# Mutating an antibody Fv against glutaredoxin-4

The target is the glutaredoxin domain of monothiol glutaredoxin-4 from Schizosaccharomyces pombe.

Target sequence: NERLSTLTNAHNVMLFLKGTPSEPACGFSRKLVGLLREQNVQYGFFNILADDSVRQGLKVFSDWPTFPQLYIKGEFVGGLDIVSEMIENGELQEMLPN

Starting Fv, with the heavy chain (HC) and light chain (LC) each numbered sequentially: VH: QVQLQESGPGLVKPSETLSLTCTVSGFSVNKARWHWVRQAPGKGLEWLGVIYRNGKTHYNTPFTSRLTISVDTSKNQFSLKLSSVTAADTAVYYCARQYPMMLGHWGQGTLVTVSS VL: EIVLTQSPDFQSVTPKEKVTITCRASQSYRRNLHWYQQKPDQSPKLLIKIASIRDSGIPSRFSGSGSGTDFTLTINSLEAEDAATYYCQQLYKKIMTFGQGTKLEIK

A model of the two together, with the target as the first chain:
């Protein structure tokens, strides 16, 4: 948990995805990267395919079974469906750090 | 840990203003969206409205003329005022924190009875 | 504005049985439907997010499914403590809507 807490707090906005933002490895990760780009969000990332202990640990840490996972100020926000809803309702920008 | 608690008078006379306060601990009130939801005895949940971090409010249509939601950051509280109450406004009133699109933290609720 | 209609309104159930509750939205809106549990004299508690994702601490016997207009909540092996009223909820165009509720009682 200490390592996961450090990773989730490594940047104010932290994305855990399959692949990288330049080369997403799944459709859900690709779509979320695209949404964050459209919203001009700056973020750090971690490719969970590169470290299975982080991948499995984050499922327990967030109590969320899938990726991508977005964290803002160390707090788990959700995956593609939740972030999409936040954008549609004008809420994502309110949660972002200044 | 985040905790919410409603407070205010349990009895309000018809035509007067119902006024409730939600005290937030373990989290800053100006860093989330805050909702009021009520439940008449034996009935379902009824959403009243929300206040955003920037102070903007959105109210359920039937309440737009009577409802005010506000924030007091110095006391880490947000409040409900419902004017011109009738017996139909008798209900348990809940405050809740939106996280991120659902209501994950709720107060315990406070019963407000509107009666002469 | 979305109207959420649940079925049934009430069901008397036996422990260990499988229970299914439905929620129908008047308009299609993704999978962004959430379920809450409210036990007698308690506050509502978030149960299922985005149709199918359990909230933290929710037992695996609870599951959800659906998209668009038709959603279900399933309790696969009912326990006595599951006697409660269940609500579905959506947030659409800044208006939050709850279904009318489904009350489960233990026989």
């Amino acid at each position: 948990n200490e390592r996961l807490s450090t990773l989730t707090n490594a940047h104010n906005v932290m994305l855990f995805l399959k692949g990288t933002p330049s080369e997403p490895a799944c459709g859900f990760s690709r779509k979320l990267v695209g949404l964050l780009r459209e919203q001009n969000v700056q973020y750090g990332f971690f490719n969970i395919l590169a470290d299975d202990s982080v991948r499995q640990g984050l499922k327990v840490f967030s109590d969320w079974p899938t990726f991508p996972q977005l964290y803002i100020k160390g707090e788990f926000v959700g995956g593609l469906d939740i972030v999409s809803e936040m954008i549609e309702n004008g809420e994502l920008q309110e949660m972002l750090p200044n | 840990q985040v905790q919410l608690q409603e407070s205010g008078p349990g009895l309000v006379k018809p035509s007067e203003t119902l006024s409730l306060t939600c005290t937030v601990s373990g989290f800053s009130v100006n860093k989330a969206r805050w909702h009021w939801v009520r439940q008449a005895p034996g009935k379902g949940l009824e959403w009243l409205g929300v206040i955003y971090r920037n102070g903007k409010t959105h109210y359920n249509t039937p309440f737009t003329s009577r409802l005010t939601i506000s924030v007091d950051t110095s006391k880490n509280q947000f409040s409900l005022k419902l004017s011109s109450v009738t017996a139909a406004d008798t209900a348990v009133y809940y405050c809740a924190r939106q996280y991120p699109m659902m209501l994950g933290h709720w107060g315990q609720g406070t019963l407000v009875t509107v009666s002469s | 504005e979305i109207v959420l209609t649940q079925s049934p309104d009430f069901q008397s159930v036996t422990p260990k049985e499988k229970v299914t509750i439905t929620c129908r939205a008047s308009q299609s809106y993704r999978r962004n439907l959430h379920w809450y549990q409210q036990k007698p004299d308690q506050s509502p508690k978030l149960l299922i997010k985005i149709a199918s994702i359990r909230d933290s601490g929710i037992p695996s016997r609870f599951s959800g499914s659906g998209s668009g207009t038709d959603f279900t909540l399933t309790i696969n092996s009912l326990e006595a403590e599951d006697a409660a009223t269940y609500y579905c909820q959506q947030l659409y165009k800044k208006i939050m809507t709850f279904g009318q509720g489904t009350k489960l009682e233990i026989k």

Every structure and binding outcome here is a computed prediction, and nothing has been measured.

## Mutant 1: R to I at HC position 33

The starting design is our current lead. Its HC R33, in CDR-H1, forms salt bridges with target E91 and E94. Of the two, the lead and the isoleucine mutant, the better predicted binder is the lead. The mutant cannot be placed reliably on the target, perhaps because this design depends on those charge pairs.

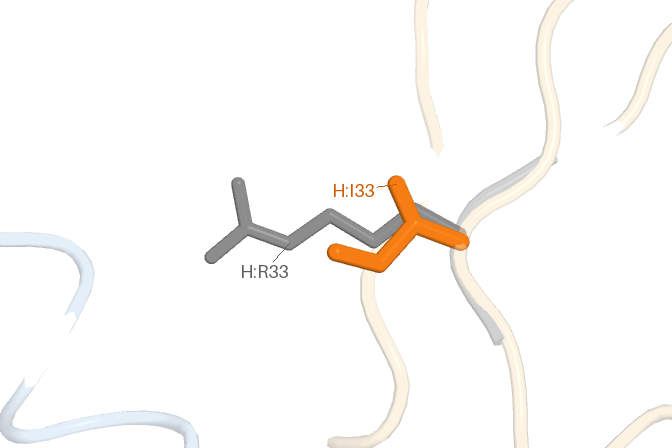
R to I at HC position 33, with the old binder overlaid on the new pose, the old side chain gray and the new one orange; target residues, blue in these close-ups, are too distant to appear here. Each close-up shows one of several predicted models, with close polar atoms joined by dashes; the description keeps to bonds found in a majority of the models.

## Mutant 2: Q to S at HC position 98

HC Q98, in CDR-H3, hydrogen bonds to target E91. Given serine here, the mutant is expected to fall far short of the current lead in binding. No dependable model of the complex emerges. Serine may be too short to reach E91 or to fill the space glutamine occupies.

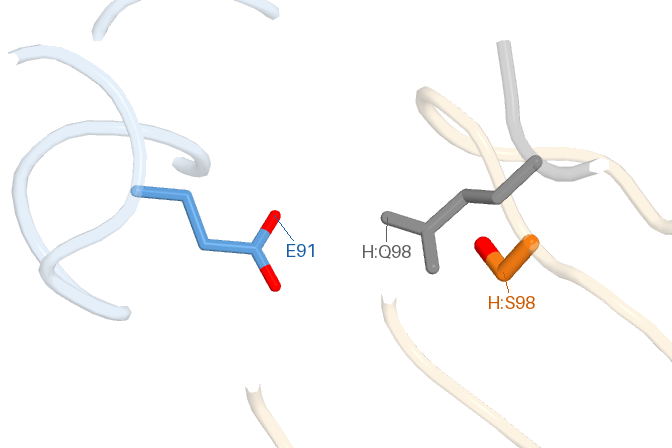
Q to S at HC position 98, with target E91.

## Mutant 3: M to L at HC position 101, Y to K at LC position 92

HC M101, in CDR-H3, rests against target I82, E85, M86 and E91, while LC Y92, in CDR-L3, grazes target N89. With both mutations in place, the modelled binder underperforms the current lead.

The leucine keeps all of those neighbors except E91, and the lysine still only brushes N89. Contacts shift elsewhere too, and this comparison cannot assign the loss to either mutation.

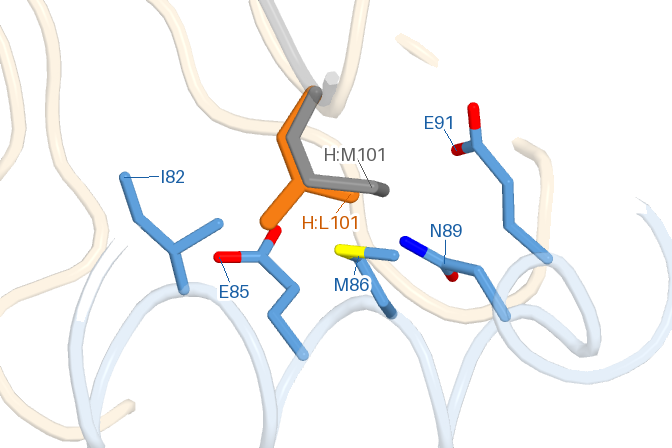
M to L at HC position 101, with target I82, E85, M86, N89 and E91.

## Mutant 4: M to L at HC position 101, Y to V at LC position 29

The same leucine replaces the methionine beside target I82, E85, M86 and E91. Its partner is now a mutation in CDR-L1, where LC Y29 hydrogen bonds to target E88. Here the pair raises predicted binding by a large margin, and both mutations enter the current lead.

HC L101 lies against target E85, M86 and E91. LC V29 gives up the hydrogen bond, but neighboring LC R30 gains packing and a salt bridge with target E85. Removing the bulky ring may let the loop bring its arginine onto this acidic helix, though the two mutations arrive together.

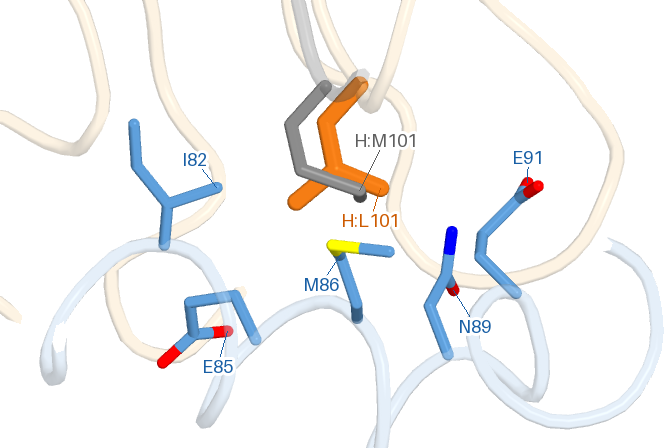
M to L at HC position 101, among target I82, E85, M86, N89 and E91.

## Mutant 5: Y to K at LC position 92

LC Y92, still at the fringe of target N89, now changes alone. Computed against the current lead, binding is about flat, so tyrosine stays. The lysine makes the same marginal contact.

This mutant differs from mutant 3 only by LC V29, yet it keeps pace with a much better design. That points to the valine as an important part of mutant 4's gain.

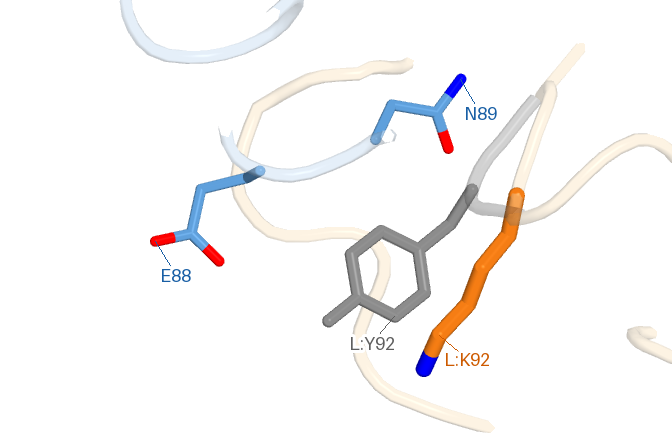
Y to K at LC position 92, with target E88 and N89.

## Mutant 6: R to I at HC position 53, N to T at LC position 32

HC R53, in CDR-H2, skims target E94 and M95, and LC N32, in CDR-L1, skims target E85 and N89. The predicted affinity with these mutations trails that of the current lead.

The threonine hydrogen bonds to E85, but the isoleucine finds no lasting contact. Salt bridges from HC R33 to target E94 and from HC R97 to target E75 disappear, which may outweigh the new bond.

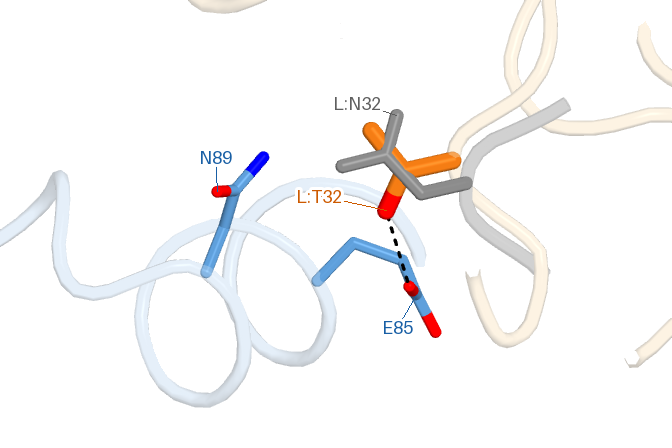
N to T at LC position 32, with target E85 and N89.

## Mutant 7: Y to D at HC position 99, I to N at LC position 53

HC Y99, in CDR-H3, lies across target E75, V77 and M95, and LC I53, in CDR-L2, leans on target W64. Between the current lead and this mutant, the lead is predicted to bind better.

The asparagine still meets W64, but the aspartate disengages. A short acid is probably a poor substitute for a ring that covers hydrophobic residues beside a glutamate, although its effect is not isolated.

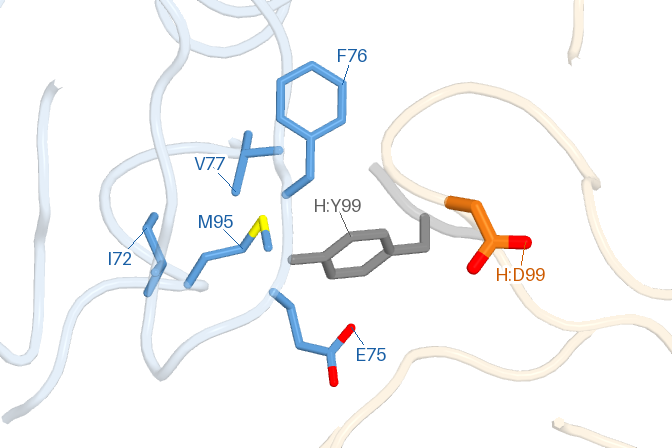
Y to D at HC position 99, with target I72, E75, F76, V77 and M95.

## Mutant 8: Q to K at HC position 98, Y to W at HC position 99

HC Q98 hydrogen bonds to target E91, and HC Y99 covers target E75, V77 and M95. Given both mutations, binding is expected to fall short of the current lead's.

The lysine forms a salt bridge with E91, while the tryptophan adds target I72 and hydrogen bonds to E75 and the F76 backbone. These richer contacts do not explain the loss. One possible cost is that HC K31 and R53 now sit near the like charge of target K73.

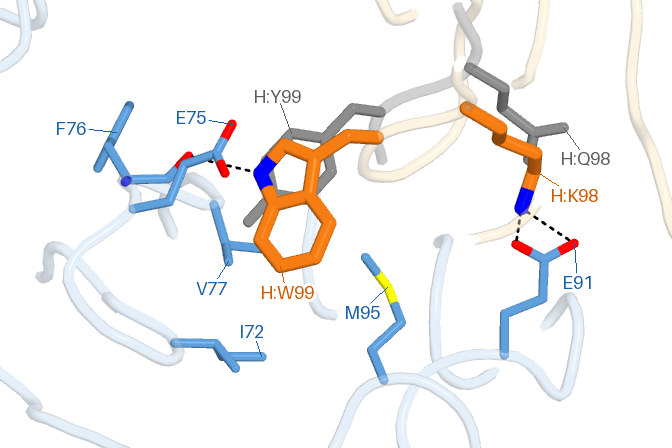
Q to K at HC position 98 and Y to W at HC position 99, with target I72, E75, F76, V77, E91 and M95.

## Mutant 9: K to D at LC position 93

LC K93, in CDR-L3, hydrogen bonds through its backbone to target N89. With aspartate in place, the binder is predicted to underperform the current lead badly, and its position on the target becomes uncertain. Aspartate has the same backbone, so charge is the likelier cause: target E88 and E91 flank N89 and could repel another acid.

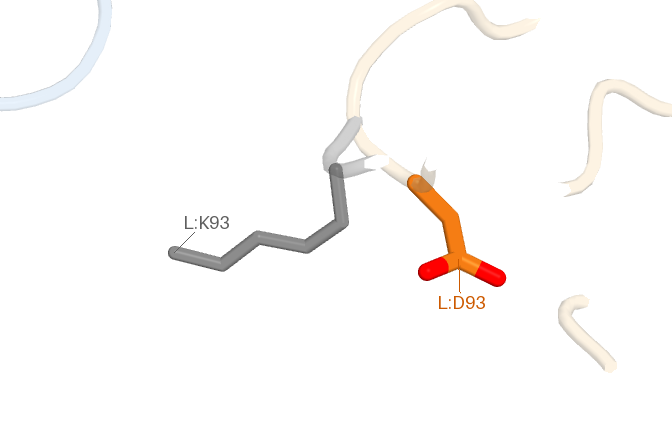
K to D at LC position 93, with the old binder overlaid on the new pose and no target residue near enough to draw.

## Mutant 10: I to K at LC position 50

LC I50, in CDR-L2, sits against target I82 and E85. Here lysine sharply lowers predicted binding relative to the current lead, leaving no trustworthy bound structure. Even with a glutamate nearby, this spot seems to need a nonpolar partner for I82, and burying a charge there may be costly.

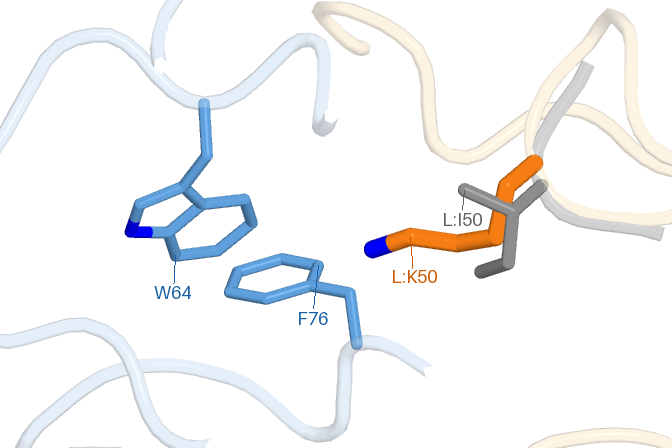
I to K at LC position 50, with the old binder overlaid on the new pose and target W64 and F76 drawn.

## Mutant 11: I to M at LC position 53

LC I53 contacts just target W64. Computed against the current lead, methionine comes out negative for binding.

It reaches target D81 and I82 as well as W64, but HC Q98 loses its bond to target E91 and HC P100 leaves target V77. The contacts give no clear cause; a flexible methionine may cost more to hold still than a branched isoleucine.

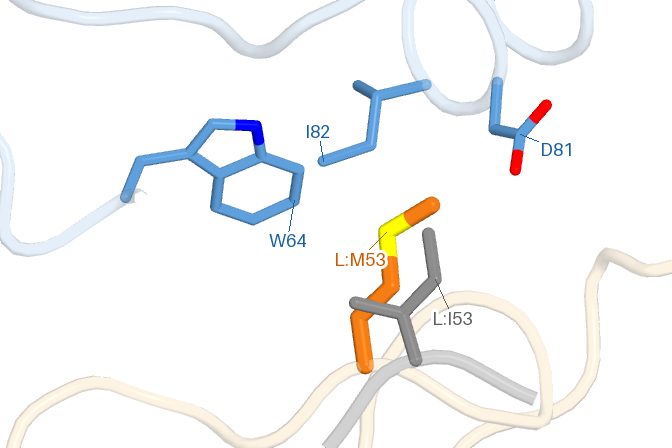
I to M at LC position 53, with target W64, D81 and I82.

## Mutant 12: K to W at LC position 49

LC K49 is a framework residue that touches target W64. The predicted affinity with tryptophan exceeds that of the current lead, and the mutation is carried forward.

LC W49 meets both W64 and I82 of the target, and its broad ring probably covers this hydrophobic patch better than lysine does. Across the interface, HC Y52 gains a hydrogen bond to target E91 as HC Q98 loses one, and HC R33 lets go of target E94.

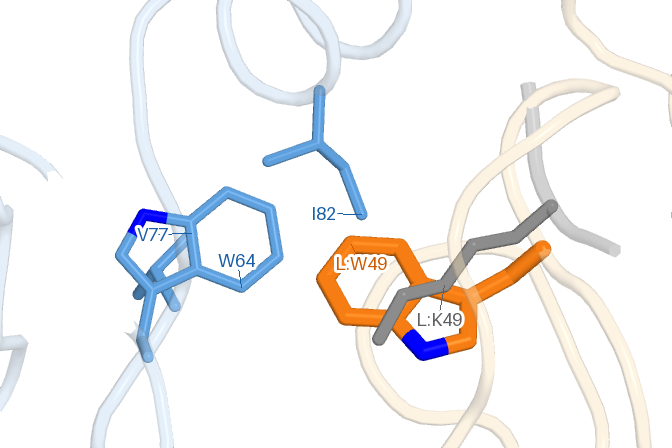
K to W at LC position 49, with target W64, V77 and I82.

## Mutant 13: Y to K at LC position 92

In the updated lead, LC Y92 still makes only glancing contact with target N89. Of the current lead and the lysine mutant, the better predicted binder is the lead.

The lysine is equally peripheral, but hydrogen bonds from HC Y52 to target E91 and from the LC L91 backbone to N89 are lost. The cost of this previously neutral mutation thus looks indirect.

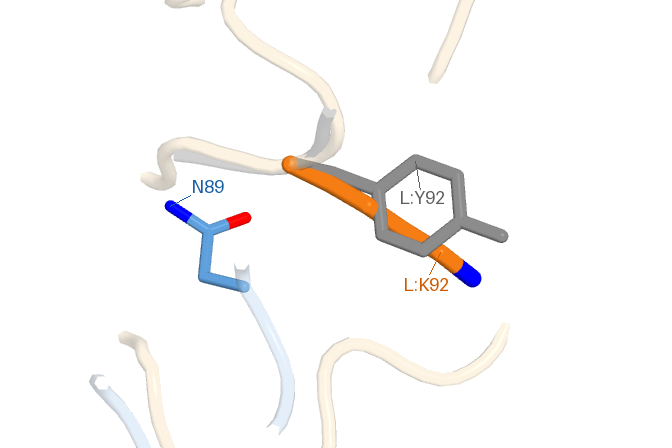
Y to K at LC position 92, with target N89.

## Mutant 14: R to I at HC position 33

HC R33 now has a salt bridge with target E91 and rests on target M95. Given isoleucine, the mutant is expected to surpass the current lead in binding, and it takes over as lead.

HC I33 keeps the M95 contact, and HC Q98 regains its hydrogen bond to E91. The same mutation hurt in mutant 1. Plausibly, with HC Y52 now also holding E91, the charge is dispensable and a nonpolar partner for M95 serves better.

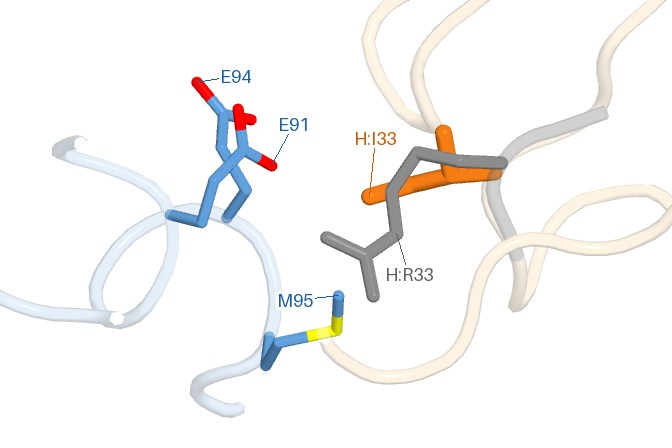
R to I at HC position 33, with target E91, E94 and M95.

## Mutant 15: Y to K at HC position 52, Y to N at HC position 99

HC Y52, in CDR-H2, hydrogen bonds to target E91 and lies against E91 and E94. HC Y99 bonds to the backbone of target E75 and covers E75, V77 and M95. With both replaced, the modelled binder greatly underperforms the current lead.

The lysine pairs with E91, but the asparagine hardly reaches the target, and HC I33 loses M95. One salt bridge apparently cannot replace the packing of two rings.

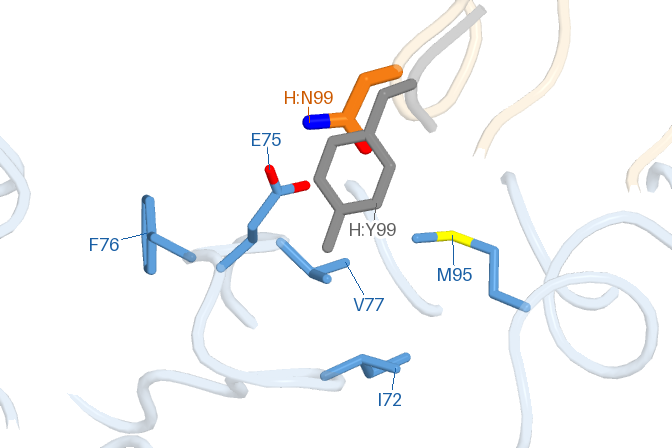
Y to N at HC position 99, with target I72, E75, F76, V77 and M95.

## Mutant 16: R to L at HC position 53

HC R53 now hydrogen bonds to the backbones of target E94 and L96 and touches M95. Here leucine keeps predicted binding about steady, and the current lead retains arginine.

The leucine only grazes target K73 and E94. Either the arginine's bonds add little, or new contacts, such as HC P100 on target M95, compensate.

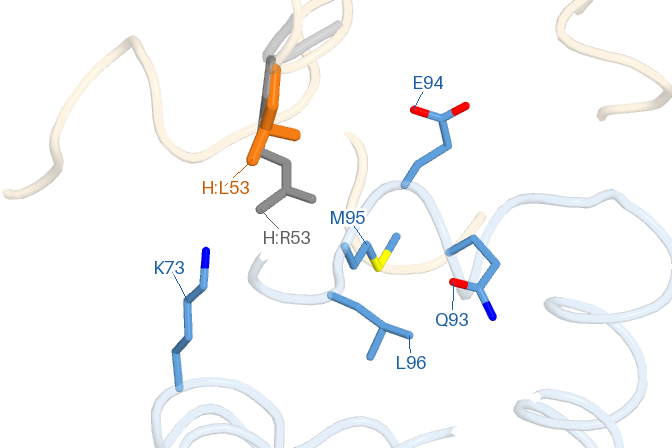
R to L at HC position 53, with target K73, Q93, E94, M95 and L96.

## Mutant 17: Y to K at HC position 99

HC Y99, spanning target E75, V77 and M95, is now mutated alone. Computed against the current lead, the outcome is strongly negative for binding.

The lysine settles on no partner despite nearby E75, and HC P100 and L101 both lose target I82. This suggests that the ring helps seat the rest of CDR-H3.

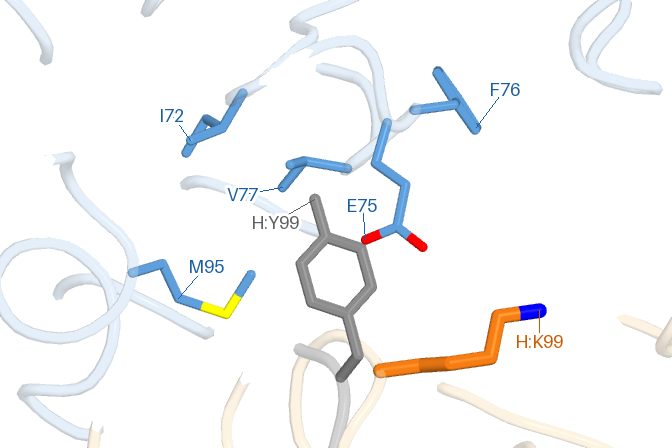
Y to K at HC position 99, with target I72, E75, F76, V77 and M95.

## Mutant 18: R to P at HC position 53

HC R53 contacts target M95 and the backbone on either side of it. The predicted affinity with proline trails that of the current lead.

Proline holds no consistent contact, and HC L101 loses target I82. Since leucine is tolerated here, the likely problem is proline's constraint on the loop backbone more than the missing charge.

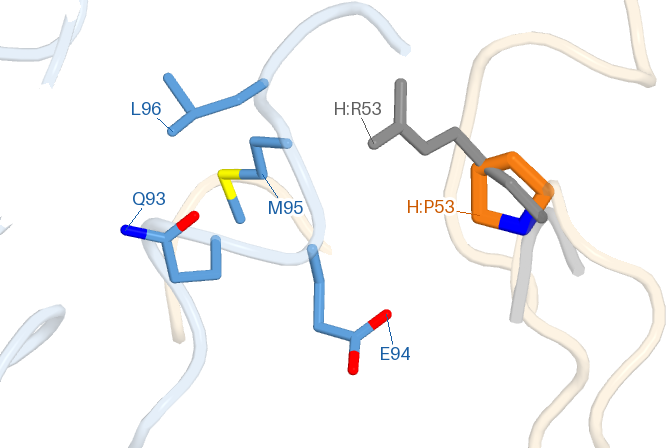
R to P at HC position 53, with target Q93, E94, M95 and L96.

## What this target wants from a binder

The best design is mutant 14, predicted to bind far better than the start. It carries HC I33, HC L101, LC V29 and LC W49.

Final sequences: VH: QVQLQESGPGLVKPSETLSLTCTVSGFSVNKAIWHWVRQAPGKGLEWLGVIYRNGKTHYNTPFTSRLTISVDTSKNQFSLKLSSVTAADTAVYYCARQYPLMLGHWGQGTLVTVSS VL: EIVLTQSPDFQSVTPKEKVTITCRASQSVRRNLHWYQQKPDQSPKLLIWIASIRDSGIPSRFSGSGSGTDFTLTINSLEAEDAATYYCQQLYKKIMTFGQGTKLEIK

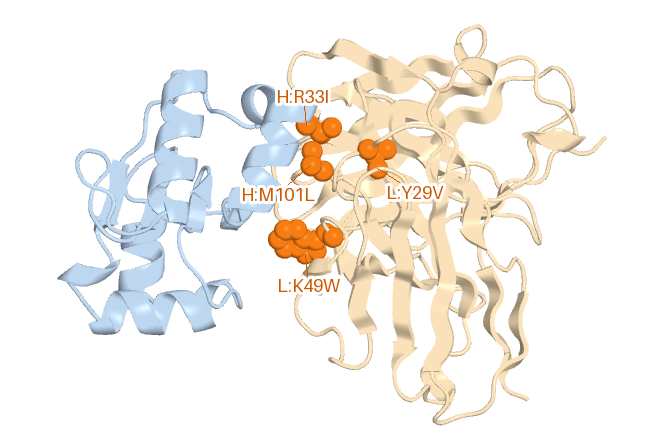
The final complex, with the target pale blue, the binder pale orange and the side chains that differ from the start as orange spheres.

The predictions favor aromatic and aliphatic side chains over the target's hydrophobic surface. HC Y99 covers target V77 and M95, HC I33 joins it on M95, and HC P100 and L101 meet target I82 and M86. LC W49, I50 and I53 together cover target W64 and I82.

Around this core, they favor hydrogen bond donors and positive charges facing the target's glutamates: HC Y52 and Q98 at E91, HC R97 at E75, LC R30 at E85, and LC K94 at E91 and E94. Valine is preferred to tyrosine at LC position 29, while HC position 53 accepts arginine or leucine.

They disfavor lysine at HC position 99 or LC position 50, aspartate at LC position 93, serine at HC position 98, methionine at LC position 53 and proline at HC position 53. Extra contacts or positive charge alone do not ensure better predicted binding, and as HC position 33 shows, a mutation's value can reverse once the surrounding interface changes.